# Substitutions in a minibinder against a bacterial VOC domain protein

The target is a bacterial VOC domain-containing protein. Its binding site consists mostly of strands and loops, with hydrophobic patches bordered by polar groups.

Target sequence: MNKIRHIAISSQDPVKSAEFYKNTFGWREISRGGKDKANPSGVILSDGSINITILKFATDQLNKGLDYEGFHHLGVVVDDVAAWAKKLDAQGTPLIVGEADIPAGAQYEIKYQGPDDIVFDITDVPWPGSVGLDGVPAPDKVPSAAQEGRSRLAPKKEPVA

Starting minibinder, 63 residues: RSREEEVRKFKMLMEDYKFMMDDEDEEELRDIIQEMIQNPKSEEEIERLKQRFLEVMEKVFRR

Predicted starting complex, target first:
Amino acid sequence: MNKIRHIAISSQDPVKSAEFYKNTFGWREISRGGKDKANPSGVILSDGSINITILKFATDQLNKGLDYEGFHHLGVVVDDVAAWAKKLDAQGTPLIVGEADIPAGAQYEIKYQGPDDIVFDITDVPWPGSVGLDGVPAPDKVPSAAQEGRSRLAPKKEPVA
Amino acid sequence: RSREEEVRKFKMLMEDYKFMMDDEDEEELRDIIQEMIQNPKSEEEIERLKQRFLEVMEKVFRR
């Protein structure tokens, strides 16, 4: 069964939000974004199973304003990314970011527009602090080597046809 | 794709990888996206903006 393993949250103060969850539920801080760790662009937490990423977004990709606070998107670990991407494409799920758009060495995530204005991504590389479908914990830093030699998932929309 | 879909894609890419960026990289990408959104642009102008975006992203992941 494919599992939710990632939640992205929009926040105007990621450190303050992260402190709330750490103090209230004991979630573990994994990392902070940007060079200035005292004023980060975001904070990554884990509840032991799910990566919770709290970000101050610089763009308005949800059309809710730059001051929006709340749920941003969810991520699903799937058992076969190629098979699930083909299924999603065949059923007409709008693609936002395909495999061909992902820079080499970057976290492998394919993004779709879901119903109810919900963005979701799929991957077979569990987010830091989450667990794989086999119950094995992902490392706090996912090796970029896991991205190398991977099959492309998006070539079926070749423009030259 | 429509220009709106392309702009949304670039917004998502910038935000997905912001943990890898310094403030200067993020600001440059945001300025490029802002320029893509302003007044209708020719296909040539949009392509130049896409190339600038990709150049910044390549720099980020080369580090």

The binder engages mainly through helix 1 and the following loop, with support from helix 3. All structures are computer models, and their effects on binding are predicted rather than measured. Each round modifies the template, the best design so far.

## Round 1: E15D and F19Y

The E15D/F19Y variant's predicted binding parallels the template's, and neither substitution is kept. Binder D15 preserves the hydrogen bonds to target A58 and T59 and adds one to Q61. Binder F19 lies against target R32, G33, G42, V43, I44, T53 and L55, whereas Y19 only grazes G33 and G34. The contacts do not explain why this loss costs so little.

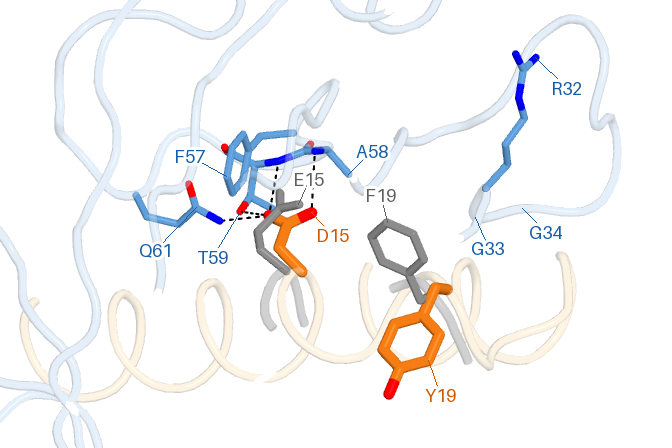
F19Y and E15D near target G33, T59 and Q61, with old side chains gray, new ones orange and target residues blue. Each close-up shows one of several predicted models, with close polar atoms joined by dashes; the text follows the consensus of the predictions, so the two can differ.

## Round 2: F19A and D22L

The F19A/D22L variant is seemingly a weaker binder in the model and is dropped. Alanine removes the ring covering the target's V43/I44 patch, and leucine replaces an acid beside target K35. Neither new residue can be placed reliably, so the cause is uncertain.

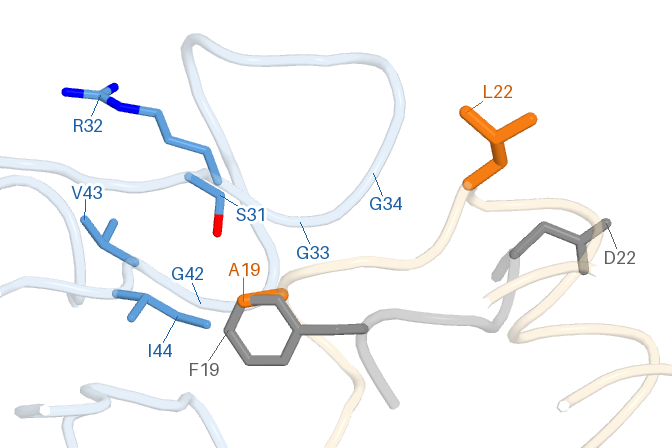
F19A and D22L with target G33, V43 and I44.

## Round 3: M12Y

The M12Y variant is predicted to bind the target better and becomes the template. Binder Y12 retains methionine's contacts with target Q61, H72, K111 and V119 and also reaches I96. The ring probably fills this partly polar recess more completely.

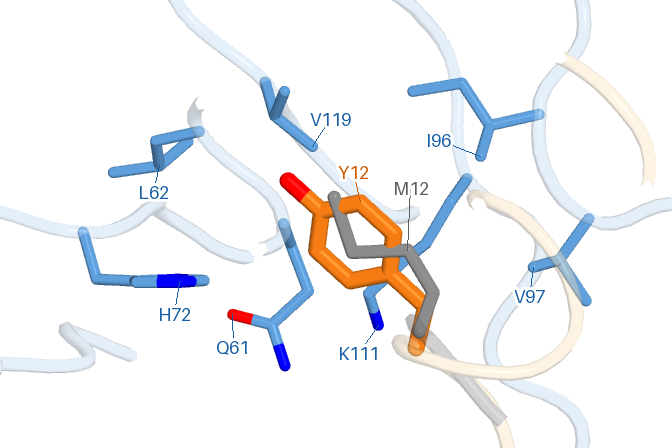
M12Y among target Q61, H72, I96 and K111.

## Round 4: F19M and M20D

The F19M/M20D variant is expected to bind more tightly than the template, and both substitutions carry forward. Binder M19 covers the same patch as phenylalanine except for target T53, plausibly because a flexible hydrophobic chain adapts to the strands. Position 20 has no persistent target contact before or after. Neither substitution can be credited alone.

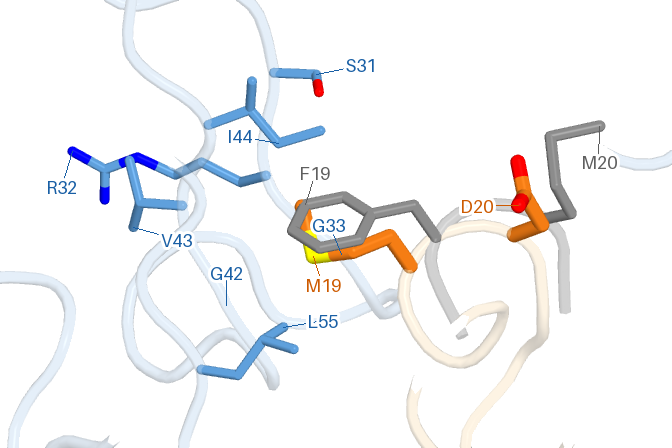
F19M and M20D with target V43, I44 and L55.

## Round 5: F61L

Predicted binding by the F61L variant trails that of the template, which stands. In binder helix 3, F61 rests on target P103, G105 and A106, while leucine reaches only A106. Reduced coverage of this loop may outweigh the few contacts gained elsewhere.

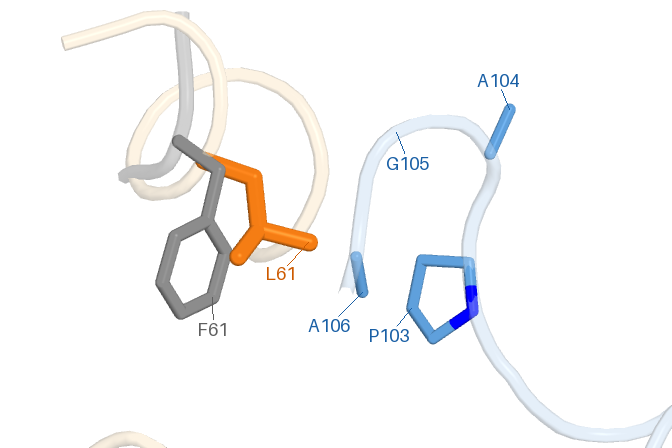
F61L beside target P103, G105 and A106.

## Round 6: K18A and F61I

The K18A/F61I variant's computed binding matches the template's, and it is not adopted. Unlike leucine, binder I61 maintains all three loop contacts, suggesting that coverage matters more than aromaticity. Binder K18 contacts target S41 and L55 and hydrogen-bonds to the K56 backbone; alanine merely brushes G34 and L55. The two effects cannot be separated.

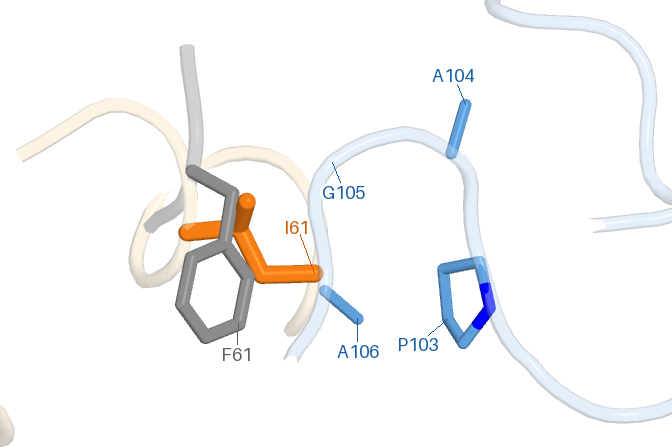
F61I beside target P103, G105 and A106.

## Round 7: K18T and D22S

The K18T/D22S variant, modelled with the target, appears to bind more weakly and is rejected. Binder T18 keeps only the target L55 contact, S22 loses K35, and binder M19 slips away from target V43. Either substitution could be responsible.

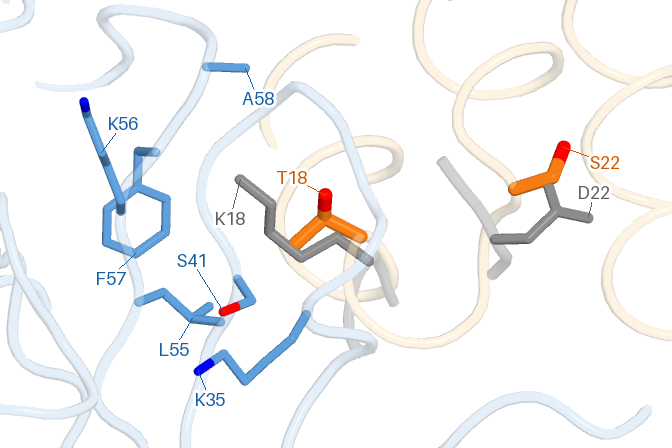
K18T and D22S near target K35, L55 and K56.

## Round 8: M21H

The M21H variant is predicted to bind worse, so methionine stays. Binder M21 only skims target G34, and histidine makes no lasting contact. Binder M19 again loses target V43, hinting at a shifted loop, although that loss also occurs without a net penalty in round 6.

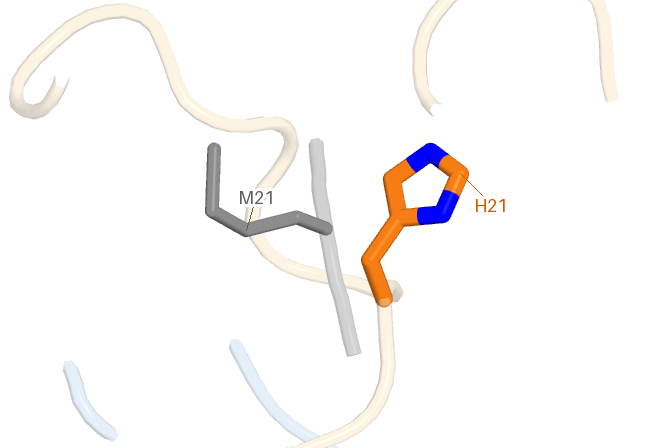
M21H, with no target residue close enough to draw.

## Round 9: K18I

The K18I variant is expected to bind less tightly than the template and is discarded. In the binder loop, isoleucine forfeits the hydrogen bond to target K56 and scarcely meets S41 or L55. New helix 3 contacts with target P155 and K156 do not compensate. Since the alanine variant also lacks that bond, the β-branching of isoleucine and threonine may be the greater problem.

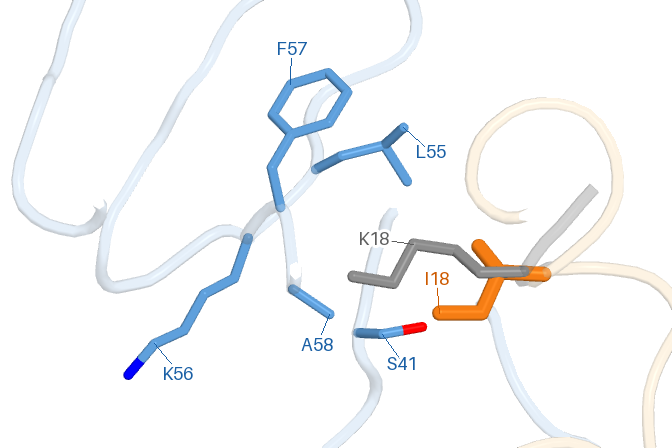
K18I near target S41, L55 and K56.

## Round 10: E15L

Modelled binding by the E15L variant falls below that of the template, and glutamate is retained. Binder E15 hydrogen-bonds to the target backbone at A58 and T59 and to the T59 side chain. Leucine touches target F57, Q61 and H72 but forms none of these bonds, probably leaving polar groups unsatisfied.

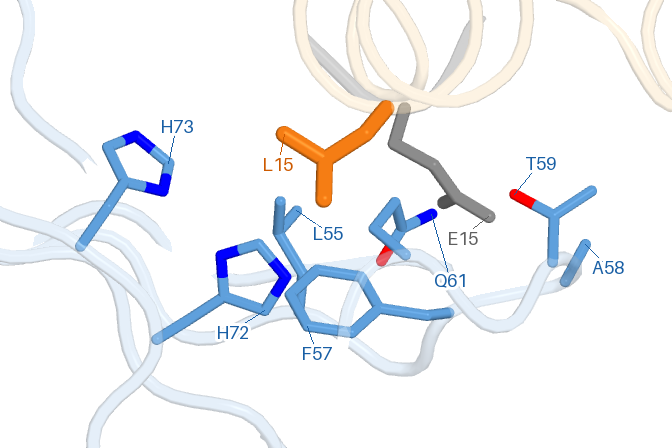
E15L among target F57, A58, T59 and Q61.

## Round 11: E43D

The E43D variant's predicted binding is on a par with the template's, so nothing carries forward. Neither acid at this position in binder helix 3 contacts the target consistently, and the charge is conserved.

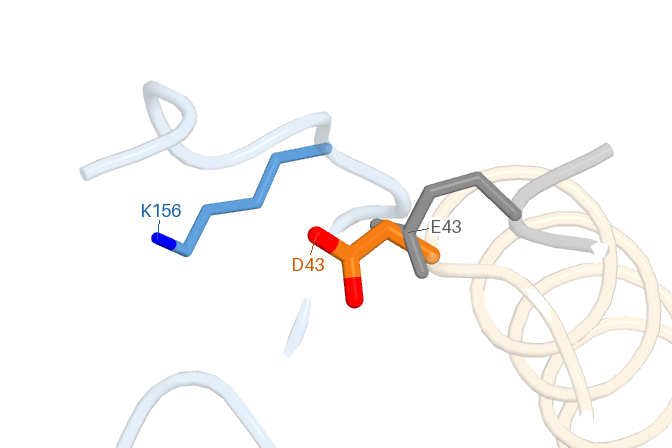
E43D with target K156.

## Round 12: Y17N

The Y17N variant is seemingly a far stronger binder in the model and becomes the template. At the end of binder helix 1, asparagine keeps tyrosine's contacts with target A106 and Q107, including the hydrogen bond to the Q107 backbone, but gives up P103. Binder R1 gains a salt bridge to target D101, and binder E15 a hydrogen bond to target Q61. The smaller residue may let the helix seat better, though these contacts hardly explain so large a gain.

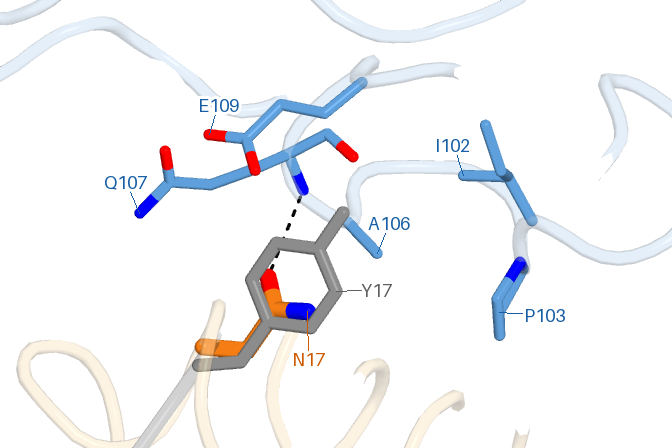
Y17N beside target P103, A106 and Q107.

## Round 13: K9V

The K9V variant is predicted to bind better and is the new template. In binder helix 1, valine sacrifices lysine's salt bridge to target D101 but touches both D101 and V97. Binder Y12 also gains target V97, and binder L13 gains target I102 and P103. Closer hydrophobic packing apparently outweighs the lost bridge, two lost hydrogen bonds and the loss of Y12's contact with target V119.

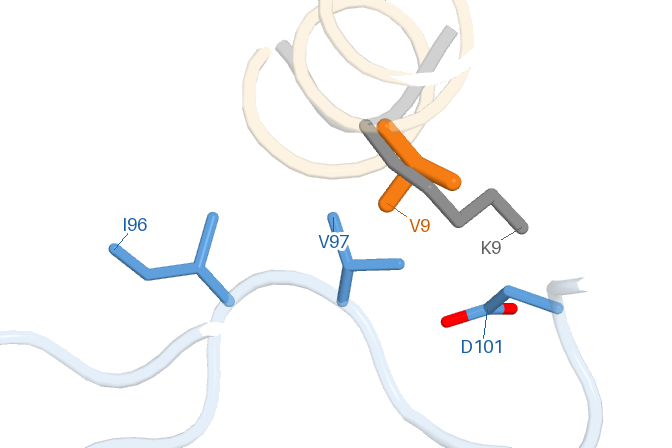
K9V near target I96, V97 and D101.

## Round 14: E15D

The E15D variant, now without F19Y, is expected to bind less tightly than the template and is not kept. Binder D15 preserves the hydrogen bonds to target A58 and T59 and adds one to Q61, so the contacts do not explain the decline. The neutral result in round 1 involves a different template and a second substitution.

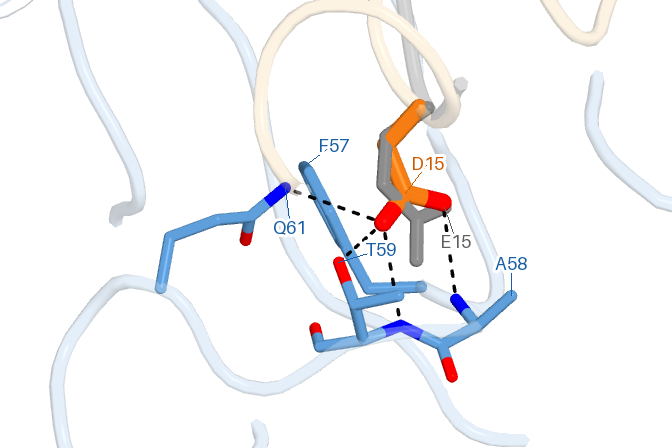
E15D beside target A58, T59 and Q61.

## Round 15: I33S

Predicted binding by the I33S variant lags far behind that of the template, so isoleucine remains. In binder helix 2, I33 rests against target T59, which serine barely reaches. One contact seems insufficient to explain the drop; isoleucine may also brace the binder's helical bundle.

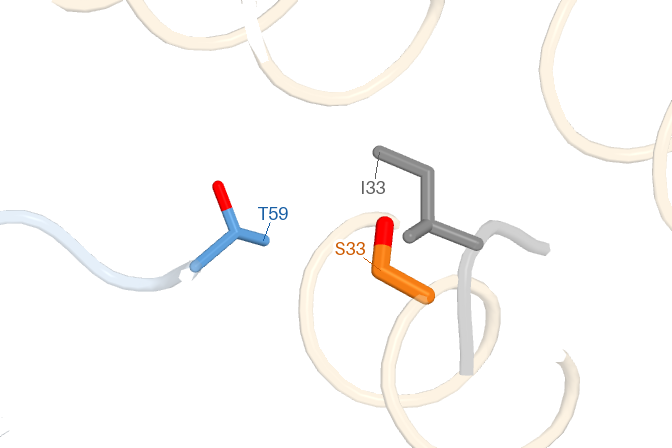
I33S beside target T59.

## Round 16: D16G

The D16G variant's computed binding resembles the template's, which is retained. Binder D16 forms a salt bridge with target K111 but sits near the like-charged E109, whereas glycine only grazes target Q107. Removing an attraction and a repulsion together may roughly cancel.

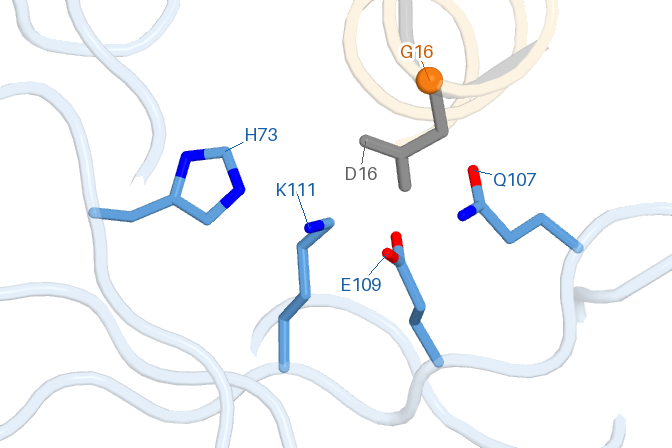
D16G near target Q107, E109 and K111.

## Final design

The best design is the round 13 variant, carrying K9V, M12Y, Y17N, F19M and M20D. Its interface is modelled with confidence, and its predicted binding far exceeds that of the start. In this complex, binder D20 also hydrogen-bonds to target Q107.

Final sequence: RSREEEVRVFKYLMEDNKMDMDDEDEEELRDIIQEMIQNPKSEEEIERLKQRFLEVMEKVFRR

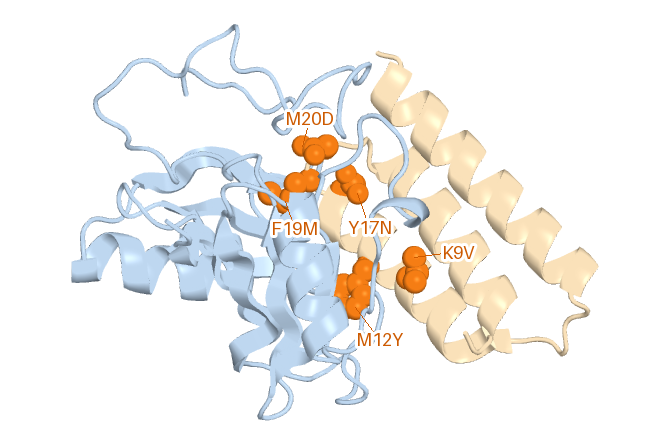
The final complex, with the target pale blue, the binder pale orange and the substituted side chains as orange spheres.

## What the target wants from a binder

Along binder helix 1, the predictions favor a compact hydrophobic residue at position 9 against target V97, tyrosine at 12 between target H72, I96 and K111, and glutamate at 15 for the backbone of target A58 and T59. At 17 they strongly prefer asparagine to tyrosine beside target A106 and Q107.

In the binder loop, they support lysine at 18 near target K56, methionine at 21, and a sizeable hydrophobic side chain at 19 over target V43, I44 and L55, best as methionine paired with D20. Binder position 33 calls for isoleucine against target T59, and 61 for a hydrophobic residue covering the target loop around G105 and A106. Positions 16 and 43 tolerate the substitutions tried.

The predictions argue most strongly against serine at binder position 33, and also against leucine or aspartate at 15, β-branched residues at 18, histidine at 21, leucine at 61 and the F19A/D22L pair.